The binder, a nanobody, covers a mostly helical surface of a bacterial four helix bundle protein, where small and aromatic side chains lie among charged ones.

Target sequence: MKTFRTFRLASKFYKLCRALPLKGTMRDQLLRAASSIALNLAEGRGKSSLKDQRRFFHIALGSLRECQAIFILEELEESPAYKVLDSLGAHLYRLIQNMQ

Starting nanobody: EVQLQASGGGLVQPGGSLRLSCAASGITLSTAIMSWYRQAPGKQREVVATIYPDGTPEYQDSVEGRFTISRDMAKNTVYLQMNSLKPEDTAVYFCNAQRITPYPREYWGQGTQVTVSS

Numbering runs sequentially along each chain rather than by an antibody scheme, and all replacements are in the binder. Every structure and binding outcome here is computed, not measured.

## Trial 1

In CDR2, Y52 packs against target A90, H91 and R94, while Q98 in CDR3 hydrogen-bonds to target Q97. What does Y52->T/Q98->W do?

Result: The variant is a far poorer predicted binder, with no reliable pose. Threonine may be too small to stand in for the ring, but the tryptophan could also be responsible.

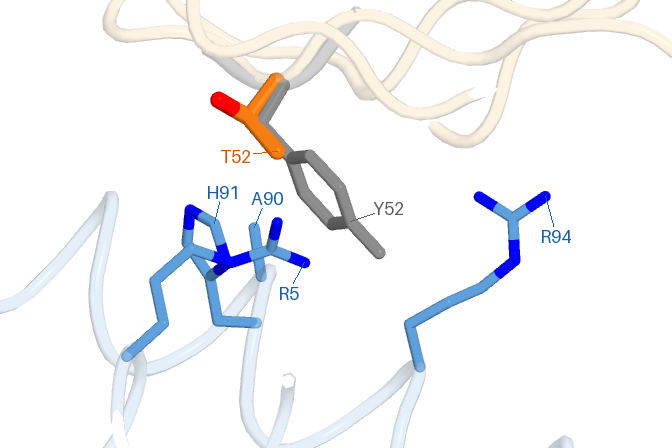
Y52->T laid onto the earlier pose near target A90, H91 and R94, with the old side chain gray, the new orange and target residues blue. These views use one predicted model apiece and draw its polar contacts as dashes; the discussion ignores those that don't recur across predictions.

## Trial 2

S30 in CDR1 only grazes target D86, and Y52 lies against target A90, H91 and R94. How does S30->Y/Y52->L fare?

Result: It is predicted to bind far more weakly, and its placement is uncertain. Leucine is hydrophobic but lacks a flat face, which may matter, though the added bulk at 30 is not tested separately.

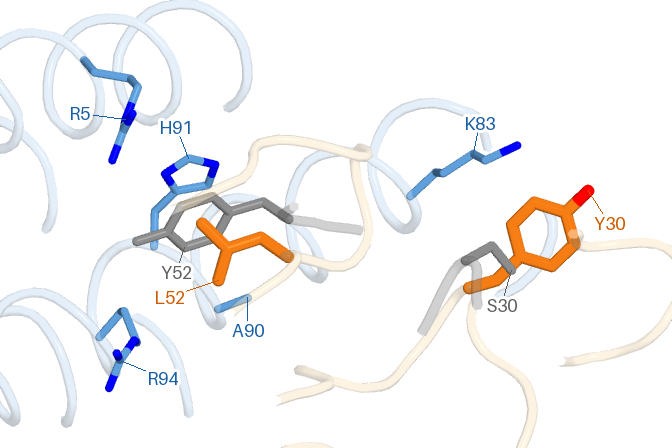
S30->Y/Y52->L with target K83, A90, H91 and R94.

## Trial 3

Beside Y52, the binder's D54 packs on target S87 and hydrogen-bonds to target H91; Q98 bonds to target Q97. What follows from Y52->K/D54->T/Q98->E?

Result: The combination is predicted to be severely damaging and yields no dependable pose. Lysine near target R94 could be repelled, but the individual effects cannot be separated.

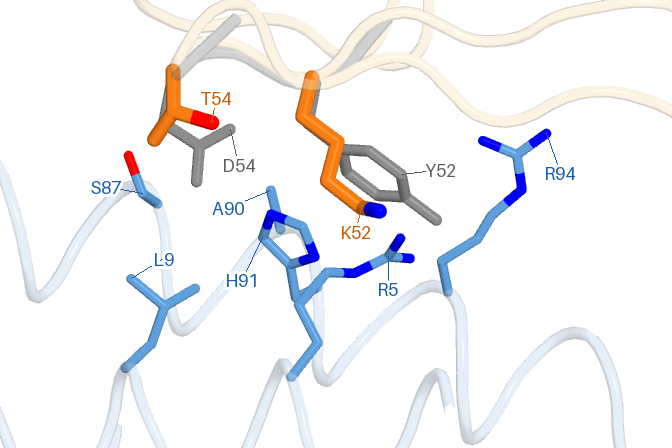
Y52->K/D54->T laid onto the earlier pose near target S87, H91 and R94.

## Trial 4

P104 in CDR3 rests against target Y93. What is the effect of P104->V?

Result: This is a better predicted binder and becomes the running best. Valine also packs on Y93. It may fit the ring better, or losing proline's backbone constraint may let the loop settle.

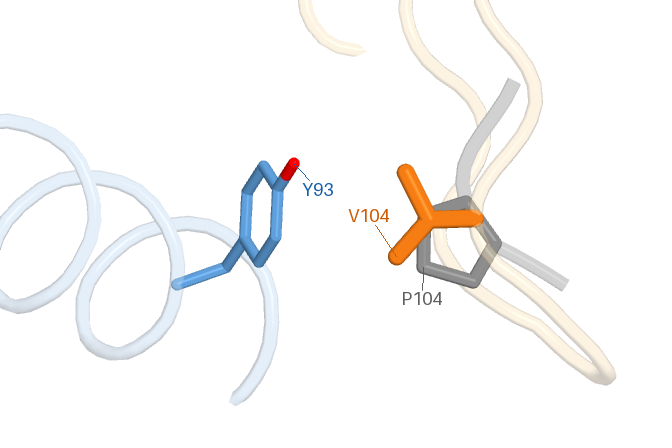
P104->V beside target Y93.

## Trial 5

In the running best, Q98 only brushes target Y93, R94 and Q97. How does Q98->I compare?

Result: It is predicted to diminish binding and is dropped. Isoleucine packs on Y93, while the binder's I100 shifts from target G89 to A90. The new contact may not repay that rearrangement or the loss of a polar side chain.

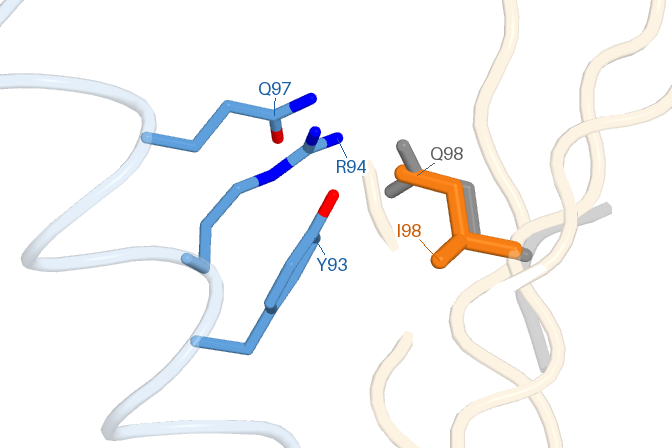
Q98->I with target Y93, R94 and Q97.

## Trial 6

T31 in CDR1 makes faint contact with target D86. What happens with T31->R?

Result: The design is predicted to bind more tightly, so R31 joins V104 in the running best. Arginine packs against D86 and forms a salt bridge with it. Its reach and positive charge probably explain the gain.

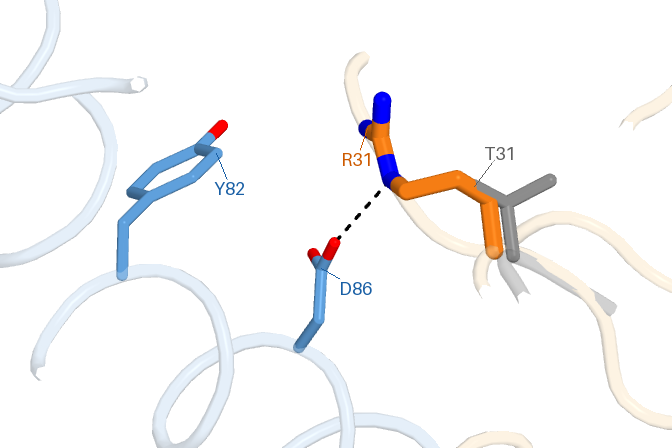
T31->R near target Y82 and D86.

## Trial 7

I33 in CDR1 packs on target A90 and R94, which Y52 also covers along with target H91. What comes of I33->S/Y52->M?

Result: Predicted binding falls sharply. Methionine keeps the tyrosine's partners, but serine scarcely reaches A90. New packing by the binder's T50 on target R94 and Q98 on target Y93 does not compensate. Both replacements probably thin the cover over this patch, in unknown shares.

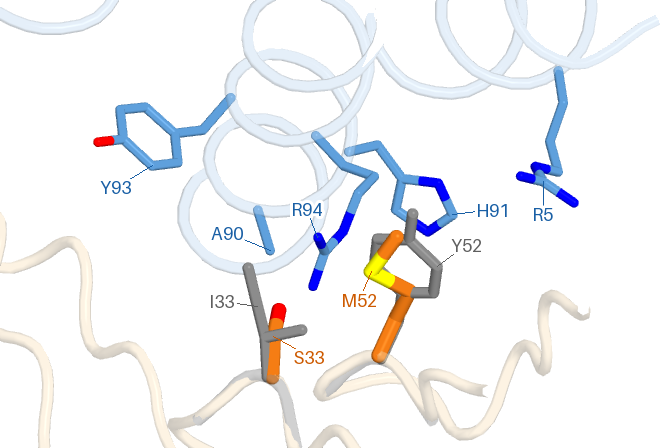
I33->S/Y52->M with target A90, H91, Y93 and R94.

## Trial 8

P102 in CDR3 lightly touches target R65. What does P102->A change?

Result: It is a poorer predicted binder. The alanine's backbone hydrogen-bonds to R65, but the neighboring T101 loses its hydrogen bonds to target Q68 and D86. Proline may help by holding the loop in shape.

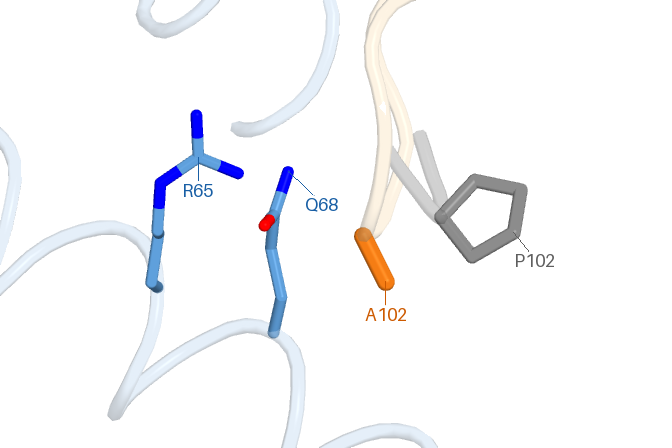
P102->A near target R65 and Q68.

## Trial 9

Y52 still sits against target A90, H91 and R94. How does Y52->Q fare on its own?

Result: It is predicted to bind far more weakly, without a trustworthy pose. Here the loss belongs to position 52 alone. Glutamine can hydrogen-bond, so tyrosine's advantage likely lies in its broad, rigid ring.

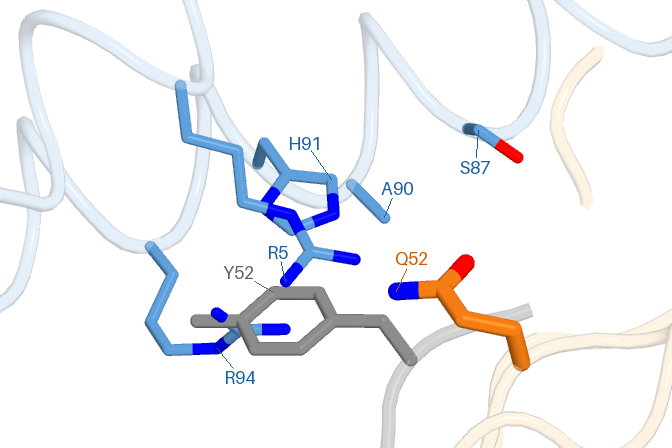
Y52->Q with target A90, H91 and R94.

## Trial 10

E58, at the end of CDR2, packs on target K2 and forms salt bridges with target K2 and R5. What does E58->D do?

Result: It is predicted to be tolerated, with little change, and the running best keeps glutamate. Aspartate loses the packing but retains the salt bridges, suggesting that charge matters more than length here.

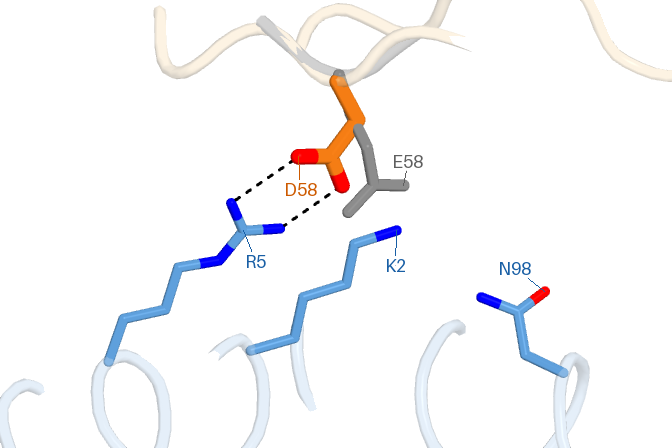
E58->D facing target K2 and R5.

## Trial 11

The binder's R31 packs against target D86 and pairs with its charge. What is the effect of R31->L?

Result: Leucine is predicted to diminish binding greatly, and no pose is reliable. It cannot form the salt bridge, and a hydrophobic side chain is probably a poor neighbor for the carboxylate.

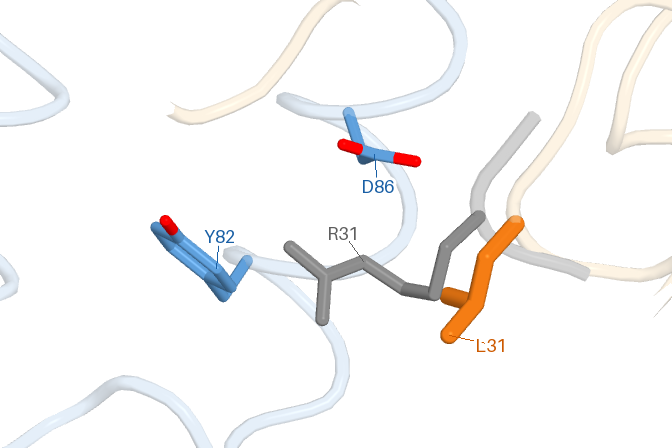
R31->L near target Y82 and D86.

## Trial 12

What happens when Y52->R replaces the ring that lies on target A90, H91 and R94?

Result: The variant is a much poorer predicted binder, and its position on the target is unresolved. Arginine has a flat end group, but it is flexible and brings positive charge near target R5 and R94. Losing the ring is the explanation common to every replacement here.

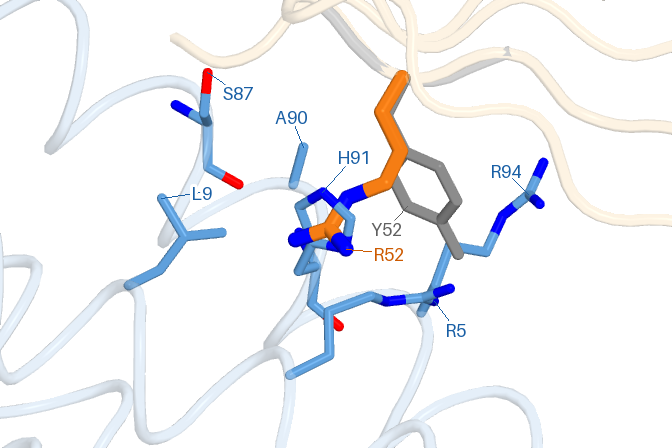
Y52->R laid onto the earlier pose near target R5, H91 and R94.

## Trial 13

I33 packs on target A90 and R94, T50 in CDR2 hydrogen-bonds to that arginine, and E58 pairs with target K2 and R5. How does I33->L/T50->S/E58->D compare?

Result: The set is predicted to be advantageous and is carried forward. Each new residue keeps those partners. The binder's P53 gains packing and D54 a backbone hydrogen bond, both with target S87. Meanwhile, R31 switches its salt bridge from target D86 to E78, and T101 loses its bonds to target Q68 and D86.

A subtle reseating may explain the gain. E58->D alone was neutral, which points toward 33 or 50, but neither is isolated.

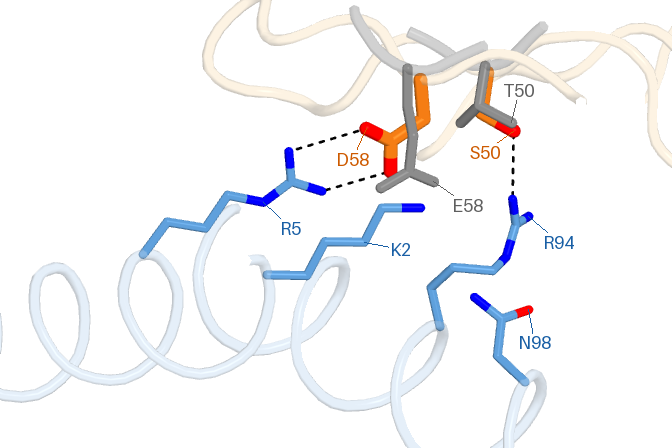
T50->S/E58->D with target K2, R5 and R94.

## Trial 14

I100 in CDR3 packs on target G89, A90 and Y93, and its backbone hydrogen-bonds to target Q68. What follows from I100->V?

Result: Predicted binding is essentially unchanged, and isoleucine stays. Valine keeps G89 and Y93, loses A90, and moves the backbone bond to target R65. The binder's R31 returns to target D86, T101 regains its hydrogen bonds, and P102 leaves target Q68. These exchanges may cancel out.

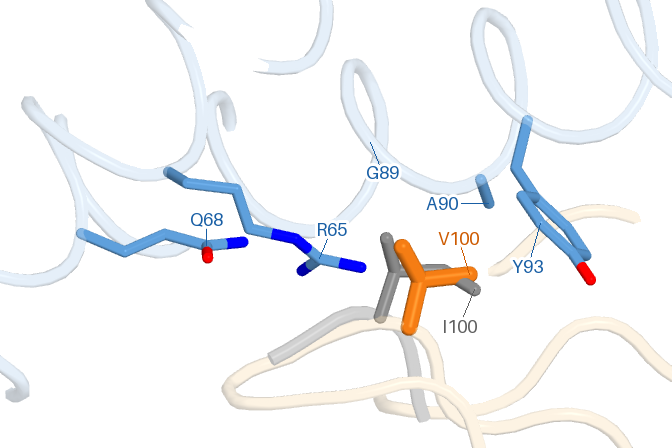
I100->V with target R65, Q68, G89, A90 and Y93.

## Trial 15

P57 in CDR2 has no lasting contact with the target, and T101 in CDR3 just skims target Q68. What does P57->A/T101->G do?

Result: The pair is predicted to boost binding and enters the running best. Neither position gains a contact, but the binder's R31 recovers its salt bridge with target D86. Added backbone freedom might help, though the contacts do not show which replacement matters.

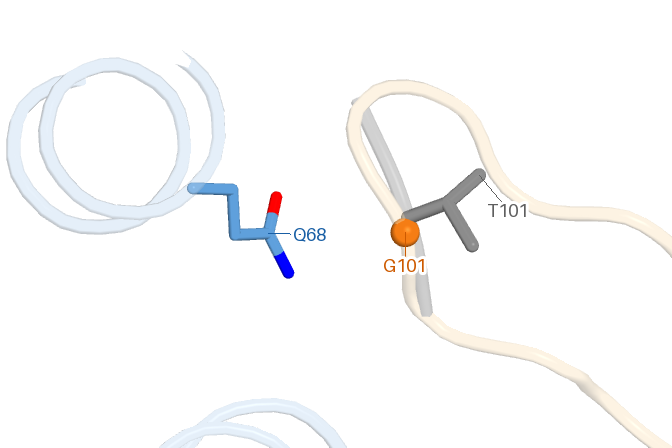
T101->G beside target Q68.

## Trial 16

P53 in CDR2 packs on target S87 and A90, and V104 on target Y93. How does P53->S/V104->I fare?

Result: It is predicted to be strongly damaging and is dropped. Serine hydrogen-bonds to S87 but gives up proline's packing, and the binder's D54 loses its backbone bond to S87. Isoleucine still lies on Y93. A loosened CDR2 is a plausible cause, although extra bulk at 104 may contribute.

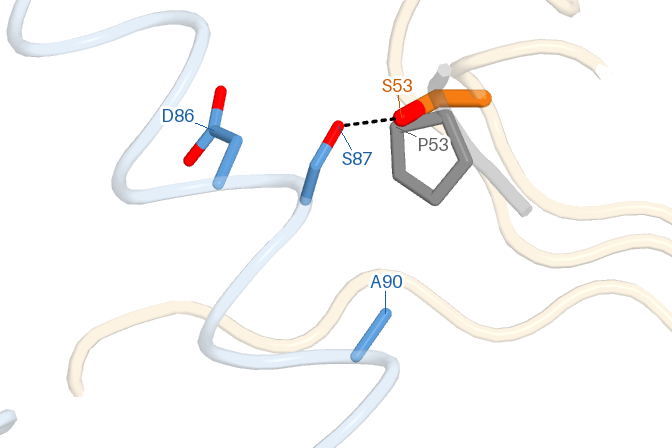
P53->S with target D86, S87 and A90.

## What the predictions favor

The best design overall comes from trial 15 and carries T31->R/I33->L/T50->S/P57->A/E58->D/T101->G/P104->V. It is a far better predicted binder than the start, with a confidently modelled interface.

Final nanobody: EVQLQASGGGLVQPGGSLRLSCAASGITLSRALMSWYRQAPGKQREVVASIYPDGTADYQDSVEGRFTISRDMAKNTVYLQMNSLKPEDTAVYFCNAQRIGPYVREYWGQGTQVTVSS

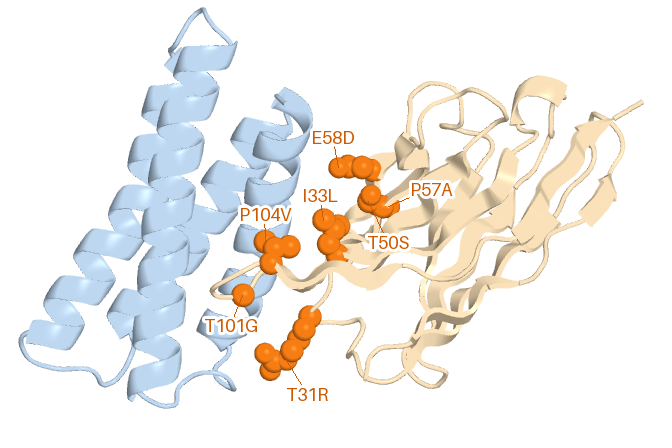
The final complex, with the target pale blue, the binder pale orange and side chains that differ from the start as orange spheres.

The predictions favor tyrosine at binder position 52, covering target A90, H91 and R94; every variant without it fares far worse. Around it, the binder's L33 packs on target R94, S35 and S50 hydrogen-bond to that arginine, and P53, D54 and T56 fit against the patch formed by target S87, A90 and H91.

On the flanks, the predictions favor complementary charges: arginine at binder position 31 for target D86, and either acidic residue at 58 for target K2 and R5. Target Y93 suits branched hydrophobic side chains, with isoleucine or valine at binder position 100 and valine at 104.

The changes to avoid are removing the ring at 52, placing leucine at 31 or isoleucine at 98, and trading P102 for alanine. Shrinking 33 to serine and replacing P53 are also suspect, though each is seen only in combination.